# Side-chain changes in a nanobody against a LuxR family regulator

The target is a LuxR family transcriptional regulator from Betaproteobacteria.

Target sequence, possibly a single domain: MTAPLHLLIVDDHPVVRVGMAQLLRTQREGCEVSEADSLPAAQALLARRPDVALVVLDVHLPGLAPLQALQQLRAEWPLLPVLLMSADSDPLLAMRALDEGAAGWLPKSADVGVLFGALELVLAGGCYLPPFLLQRSAELPEEALTQRQAEVLAELVKGRSNKEIARELGMGEPTVKGHLVTIFRILRVRNRAEAALAGQARLASMRF

Starting nanobody, numbered sequentially along the chain: EVQLVESGGGLVQAGGSLRLSCVASGITSDFEVAAWYRQPPGNERDWVATINGSKLFYADSVKGRFTVSRDNAKNTLYLQMNSLEPEDTATYYCWDQLTRIWGQGTLVTVSS

Predicted complex (target, then binder):
Amino acid sequence: MTAPLHLLIVDDHPVVRVGMAQLLRTQREGCEVSEADSLPAAQALLARRPDVALVVLDVHLPGLAPLQALQQLRAEWPLLPVLLMSADSDPLLAMRALDEGAAGWLPKSADVGVLFGALELVLAGGCYLPPFLLQRSAELPEEALTQRQAEVLAELVKGRSNKEIARELGMGEPTVKGHLVTIFRILRVRNRAEAALAGQARLASMRF
Amino acid sequence: EVQLVESGGGLVQAGGSLRLSCVASGITSDFEVAAWYRQPPGNERDWVATINGSKLFYADSVKGRFTVSRDNAKNTLYLQMNSLEPEDTATYYCWDQLTRIWGQGTLVTVSS
């Protein structure tokens, strides 16, 4: 006796969550769809319904760092595939999510055919890679730090001030500030402390 | 063919105990993530208990009375049911993440 397919959608946006749930219920025969608007609600549901075959998870949930929900679900439910959805096309975050065991990354702008194709691939044990990762790799590097930006970031990770960085790298303080604005945007951080943490990981990954 | 086989059901008086067992046929399952459900006569299937690694979860209606466990050496999932009440009368089903199928069920009848 084969159990019906059971999907869980985790998104704090009710229109997106309800709309996607209805789409999945109507377009996929025999599909049961559960909804959660938060990580704690998702965890409570999974305790009751471990027959969930796949989770569609919004990358950005209130009060959580972008991959925090993925990390917790993977630790607690290691055989449960998690397909991430995001309004952002952040290649570095997407690659990190895949390295951390996400079953795929899907833009919220993806059309219905792409959504179902990704779901079918993940249910078959595959991993869905979004086209923007493949395209950017083939034609242009993903938005990468320049050599000078990587040098500025390396000094910031060491705890140096803007004045010290300027002296070490032979540039003006305004130039250092300009690089940091770009570095913060690329790393998607808001302050130096976050940049130092993200920078350590980013500089290590550039060697691969 | 792959099947889950439940056993241990039967007729028991209120206040009694039963232990249900579940094994996979056609494949070996470790029941790393597994659950028990029940379907009372004429009603929908209800969740009873979940085991996920070392973590155990129970429906409020069975907490303190039922215990889910597994025996790794025998590759068997268990449900120990104590202090049974007439409201526990149902067909009990196991589910297993590896197989992703439902068993045939085992009937538990609790008489007054």

All structures and shifts in binding described here are predictions, and none comes from a measurement.

## Positions across the three CDRs

Round 1 puts threonine in place of the binder's Gln97, a CDR3 residue that rests against target Leu79. The result is a predicted gain, and the change is kept. Thr97 hydrogen-bonds to the backbone of target Pro50, while binder Trp95 and Arg100 pick up contacts with target Ala3 and Ala53, respectively. The shorter side chain probably lets CDR3 settle closer to the target.

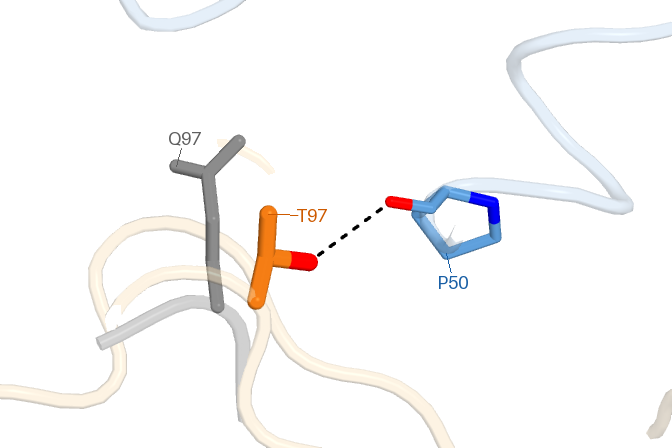
Threonine in place of Gln97 beside target Pro50, with the old side chain gray, the new one orange and the target's residues blue. Only one of the repeated predictions is pictured each time, with dashes for its possible hydrogen bonds; the text goes by what most predictions agree on, which may be fewer bonds.

Round 2 combines leucine in place of Phe57 in CDR2 with isoleucine in place of Leu98 in CDR3. Phe57 lies against target Ala47, and Leu98 only grazes target Glu173. The pair scores far below the best design so far and is dropped. The variant cannot be placed reliably on the target. Losing the aromatic ring is a plausible cause, but the two changes cannot be separated.

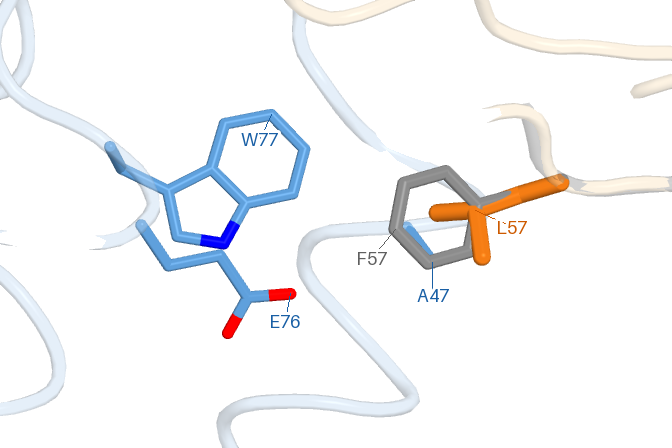
Leucine in place of Phe57, overlaid on the earlier pose with target Ala47, Glu76 and Trp77.

Round 3 tries threonine in place of Ser29, a CDR1 residue with no persistent contact with the target. It scores above the best design so far and is carried forward with Thr97. Thr29 makes no lasting contact either, so the interface does not explain the gain.

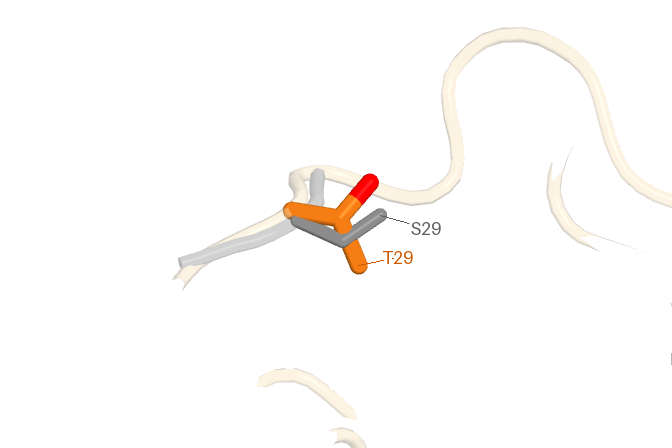
Threonine in place of Ser29, with no target residue near enough to show.

## CDR2 and CDR3 along the target's helices and loops

Round 4 introduces arginine in place of Asn52 in CDR2 and glutamine in place of Thr97. Asn52 hydrogen-bonds to the backbone of target Glu76 and leans on Trp77, while Thr97 bonds to the backbone of target Pro50. A large predicted loss follows, and neither change is kept. Arg52 only brushes target Trp77, and Gln97 holds no stable contact. The binder shifts: its Trp47 and Thr50 lose contacts with target Ala47, its Tyr37 trades the backbone of target Arg48 for Arg49, and its Val33 meets target Pro50. Giving up these backbone bonds probably unseats the binder, though the share of each change is unknown.

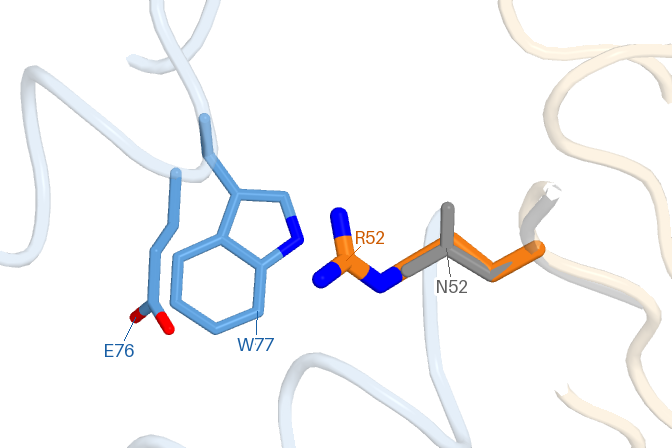
Arginine in place of Asn52, with target Glu76 and Trp77.

In round 5 the change is arginine in place of Thr50, a CDR2 residue that touches target Ala47 and hydrogen-bonds to its backbone. The variant scores far below the best design so far. Arg50 lies against target Glu76 and Trp77 and forms a salt bridge with the glutamate, but the binder moves. Its Ala35 leaves target Pro50, its Trp47 leaves target Arg48, and its Tyr37 switches its backbone bond from target Arg48 to Ala47. Arginine seems too long for this site, and the new salt bridge does not make up for the rearrangement.

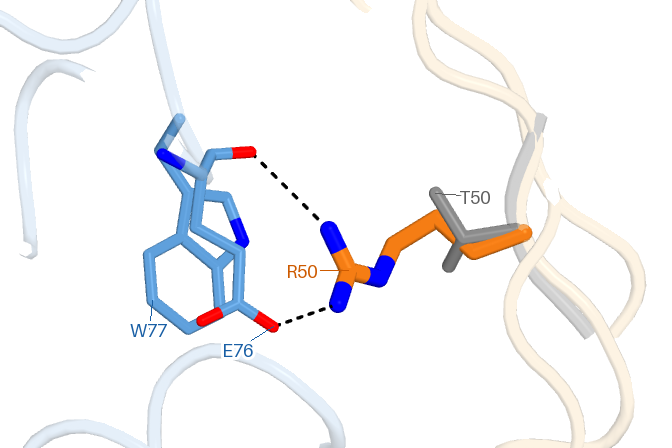
Arginine in place of Thr50, with target Glu76 and Trp77.

Round 6 tests valine in place of Asn52, the residue that bonds to the backbone of target Glu76 and touches Trp77. The predicted loss is large, and Asn52 stays. No dependable binding pose emerges. Valine's side chain cannot form hydrogen bonds, which suggests that the small polar amide of asparagine is what suits this end of the target helix.

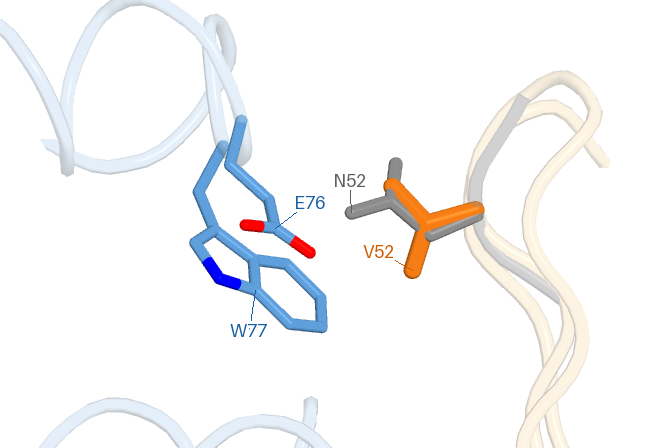
Valine in place of Asn52, overlaid on the earlier pose with target Glu76 and Trp77.

Round 7 pairs asparagine in place of Thr50 with leucine in place of Ile101 in CDR3. Thr50 bonds to the backbone of target Ala47, whereas Ile101 makes only glancing contact with target Met1. Together they score far below the best design so far and are discarded. The binder's placement is uncertain. Asparagine may present its polar group at the wrong reach or angle, although a contribution from Leu101 cannot be excluded.

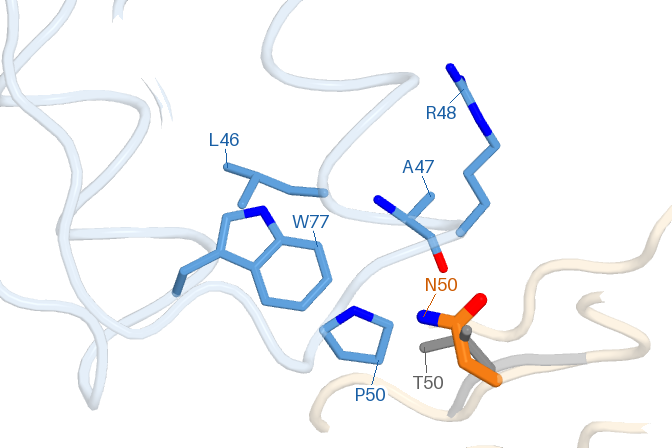
Asparagine in place of Thr50, overlaid on the earlier pose with target Leu46, Ala47, Arg48, Pro50 and Trp77.

Round 8 puts leucine in place of Arg100, a CDR3 residue that hydrogen-bonds to the backbone of target Asp51 and rests on Ala53. This brings a large predicted loss, so the arginine remains. The modelled complex is too uncertain to assign contacts. Leucine offers a nonpolar surface but no side-chain hydrogen-bond donor, so it probably cannot hold the target loop as arginine does.

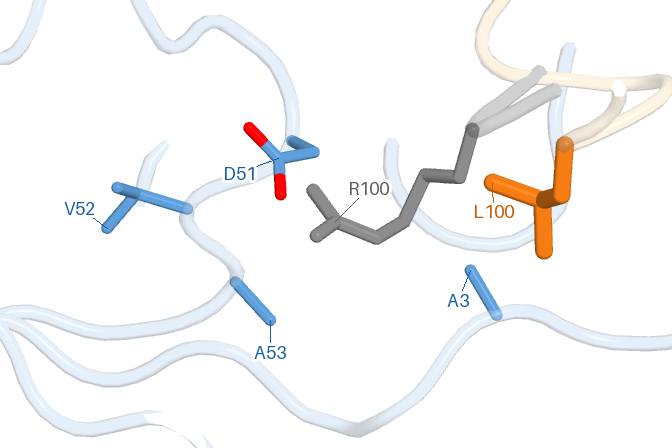
Leucine in place of Arg100, with target Ala3, Asp51, Val52 and Ala53.

## The surface around target Ala47, Glu76 and Trp77

Round 9 tries glutamate in place of the binder's Phe57, whose ring sits on target Ala47. It scores far below the best design so far and is set aside. The prediction settles on no reliable arrangement of the two proteins. Glutamate removes the aromatic surface and would bring a negative charge near target Glu76, and either effect could account for the loss.

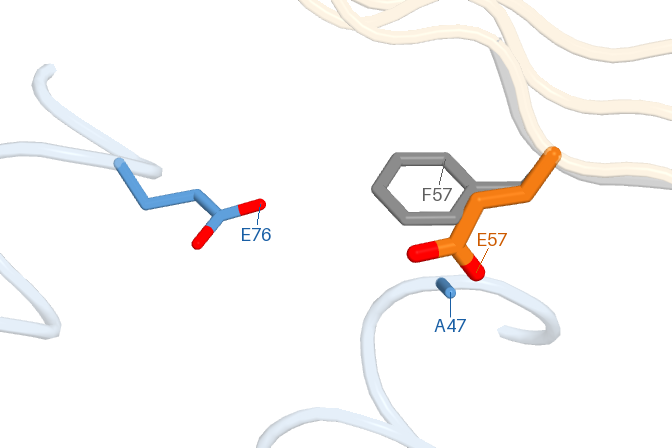
Glutamate in place of Phe57, overlaid on the earlier pose with target Ala47 and Glu76.

Round 10 combines tyrosine in place of Phe57 with lysine in place of Leu98. In the best design so far, Phe57 contacts target Ala47 and Leu98 lies against target Leu79. The pair yields a predicted gain, and both changes join Thr29 and Thr97. Tyr57 keeps the contact with target Ala47 and adds a hydrogen bond to Glu76, while Lys98 still touches target Leu79, presumably through its hydrocarbon stem. Keeping the ring and adding a hydroxyl is a reasonable explanation, but neither change is tested alone.

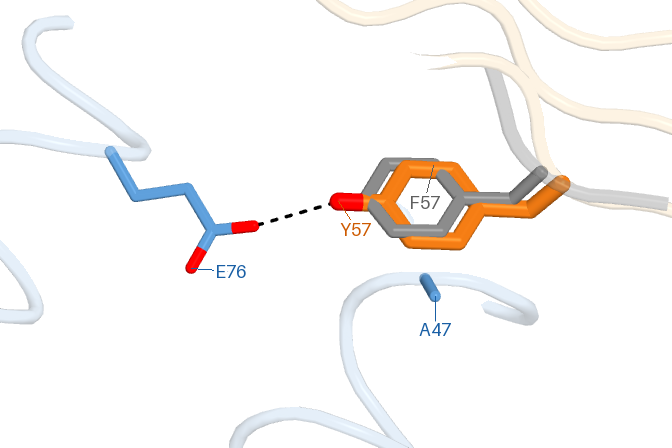
Tyrosine in place of Phe57, with target Ala47 and Glu76.

In round 11 the binder carries threonine in place of Val33, a CDR1 residue that touches target Trp77. Predicted binding is essentially unchanged, and valine is retained. Thr33 meets the same tryptophan. The two side chains have nearly the same size and branching, so shape may matter more here than polarity.

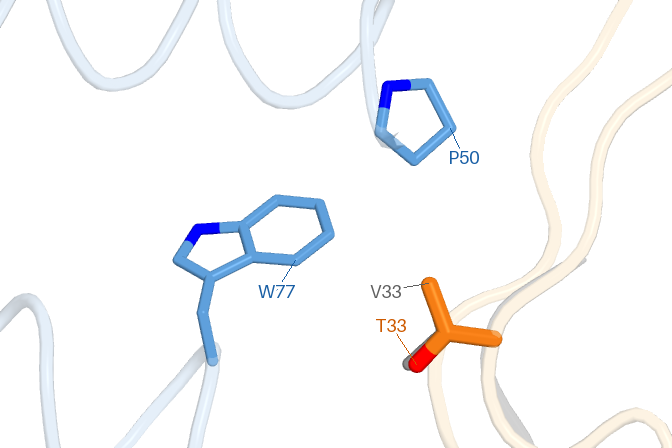
Threonine in place of Val33, with target Pro50 and Trp77.

## Charged and polar positions in CDR3 and CDR2

Round 12 introduces glutamate in place of Arg100, whose partners on the target are Ala53 and the backbone of Asp51. The outcome is a large predicted loss, and the change is dropped. Glu100 instead makes a main-chain hydrogen bond with the backbone of target Ala3, and binder Thr97 loses its bond to target Pro50. A carboxylate cannot replace arginine as a donor, and it may also be repelled by target Asp51.

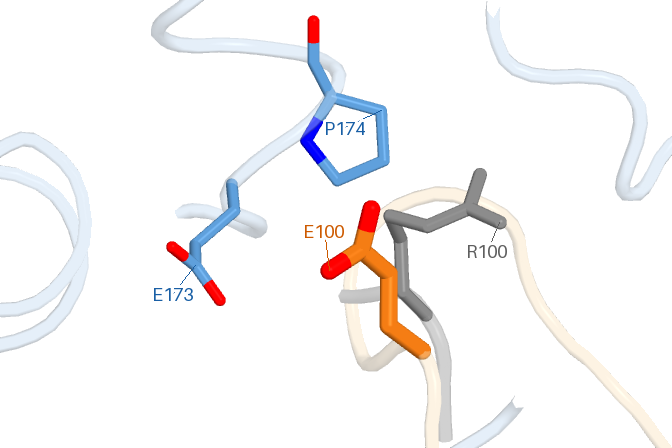
Glutamate in place of Arg100, with target Glu173 and Pro174.

Round 13 tests serine in place of Lys55, a CDR2 residue that forms a salt bridge with target Glu76. The variant scores about level with the best design so far, which keeps its lysine. Ser55 has no consistent contact with the target. The salt bridge therefore appears to add little, as is common for charge pairs that must compete with water.

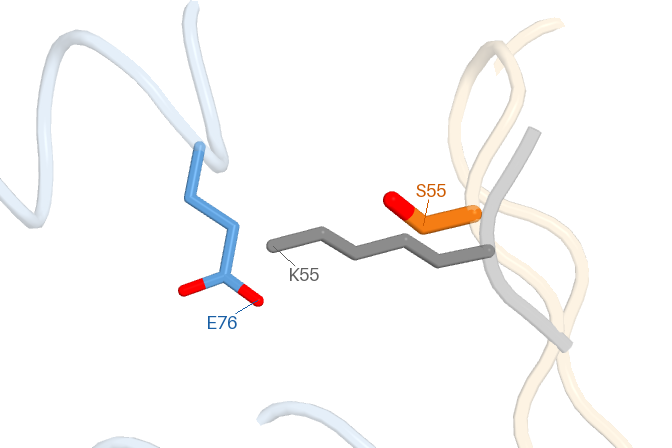
Serine in place of Lys55, with target Glu76.

Round 14 puts glycine in place of the neighbouring Ser54, which has no regular partner on the target. There is no appreciable predicted gain or loss, and serine stays. Gly54 also makes no sustained contact, suggesting that this side chain has little role in the interface.

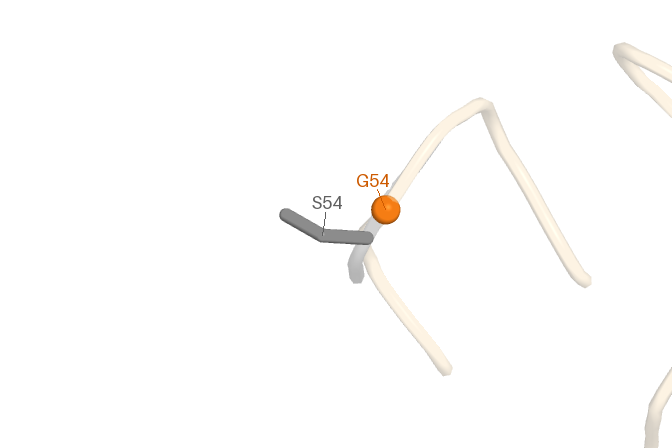
Glycine in place of Ser54, with no target residue near enough to show.

## The target loop around Pro50 and Asp51

Round 15 tries valine in place of Arg100, which bonds to the backbone of target Asp51 and lies across Ala53. It scores far below the best design so far and is not adopted. Val100 only skims target Ala3. Binder Tyr57 gains a contact with target Trp77, but binder Val33, Lys55 and Trp95 lose theirs with target Trp77, Glu76 and Ala3, respectively. Together with the leucine and glutamate variants, this suggests that the position needs arginine's long, positively charged, hydrogen-bonding side chain.

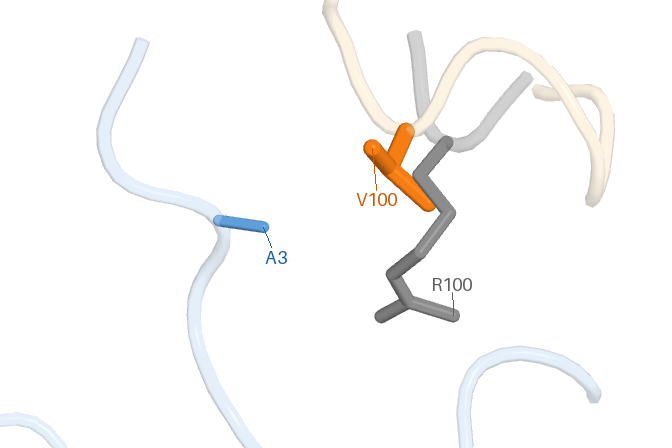
Valine in place of Arg100, with target Ala3.

In round 16 the change is tyrosine in place of Thr50, which at this stage touches target Pro50 and bonds to the backbone of target Ala47. A large predicted loss results, and threonine is retained. The variant has no well-defined position on the target. Tyrosine keeps a hydroxyl but carries it at the end of a bulky ring, which probably cannot fit the space that threonine occupies.

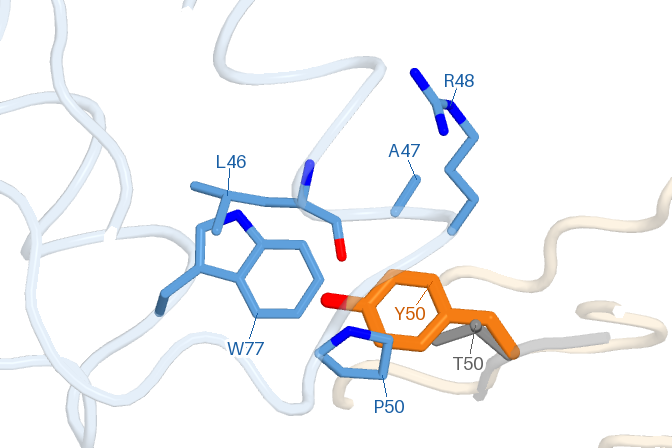
Tyrosine in place of Thr50, overlaid on the earlier pose with target Leu46, Ala47, Arg48, Pro50 and Trp77.

Round 17 puts threonine in place of Ala35, a CDR1 residue that sits against target Pro50. The variant scores far below the best design so far, so alanine stays. Thr35 still touches the proline, and the contacts do not account for the loss. One possibility is that a larger, partly polar side chain fits poorly in a tight space.

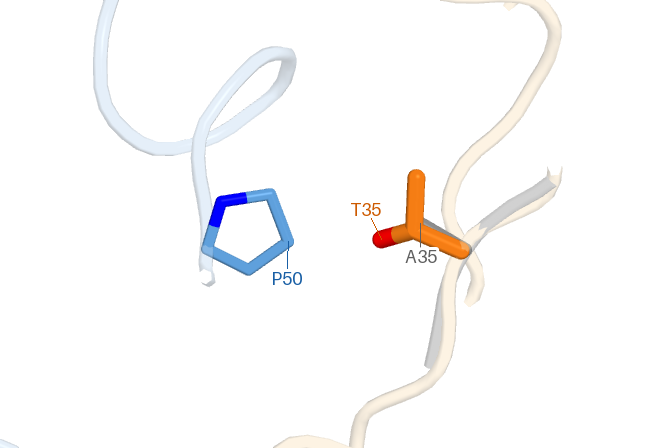
Threonine in place of Ala35, with target Pro50.

## The interface as a whole

The best design overall comes from round 10 and scores far above the starting nanobody, with a confidently predicted interface. It carries threonine in place of Ser29, tyrosine in place of Phe57, threonine in place of Gln97 and lysine in place of Leu98.

Final sequence: EVQLVESGGGLVQAGGSLRLSCVASGITTDFEVAAWYRQPPGNERDWVATINGSKLYYADSVKGRFTVSRDNAKNTLYLQMNSLEPEDTATYYCWDTKTRIWGQGTLVTVSS

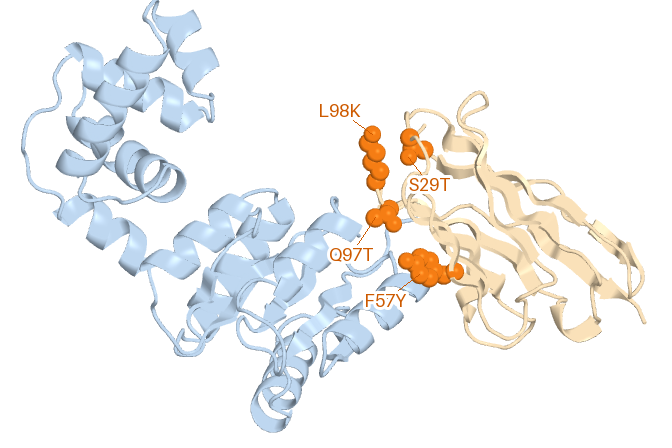
The final complex, with the target pale blue, the binder pale orange and the side chains that differ from the start shown as orange spheres.

The predictions favor a binder that hydrogen-bonds to the target's backbone with side chains of suitable reach. Binder Tyr37, Thr50, Asn52, Thr97 and Arg100 do this at target Arg48, Ala47, Glu76, Pro50 and Asp51, respectively. Binder Trp47 covers target Ala47 and Arg48, while binder Trp95 and Trp102 meet target Ala3. These tryptophans and Tyr37 are never varied, so their importance is inferred from contacts alone.

On the binder, the favored side chains are a small alanine at 35, compact threonines at 50 and 97, asparagine at 52, arginine at 100 and an aromatic ring at 57, where tyrosine does best in combination with Lys98. Threonine at 29 helps for no evident reason, and positions 33, 54 and 55 each tolerate the one replacement tried. The predictions argue against enlarging positions 35 or 50, removing the amide at 52 or the ring at 57, making position 100 nonpolar or acidic, and trading a backbone hydrogen bond for a salt bridge.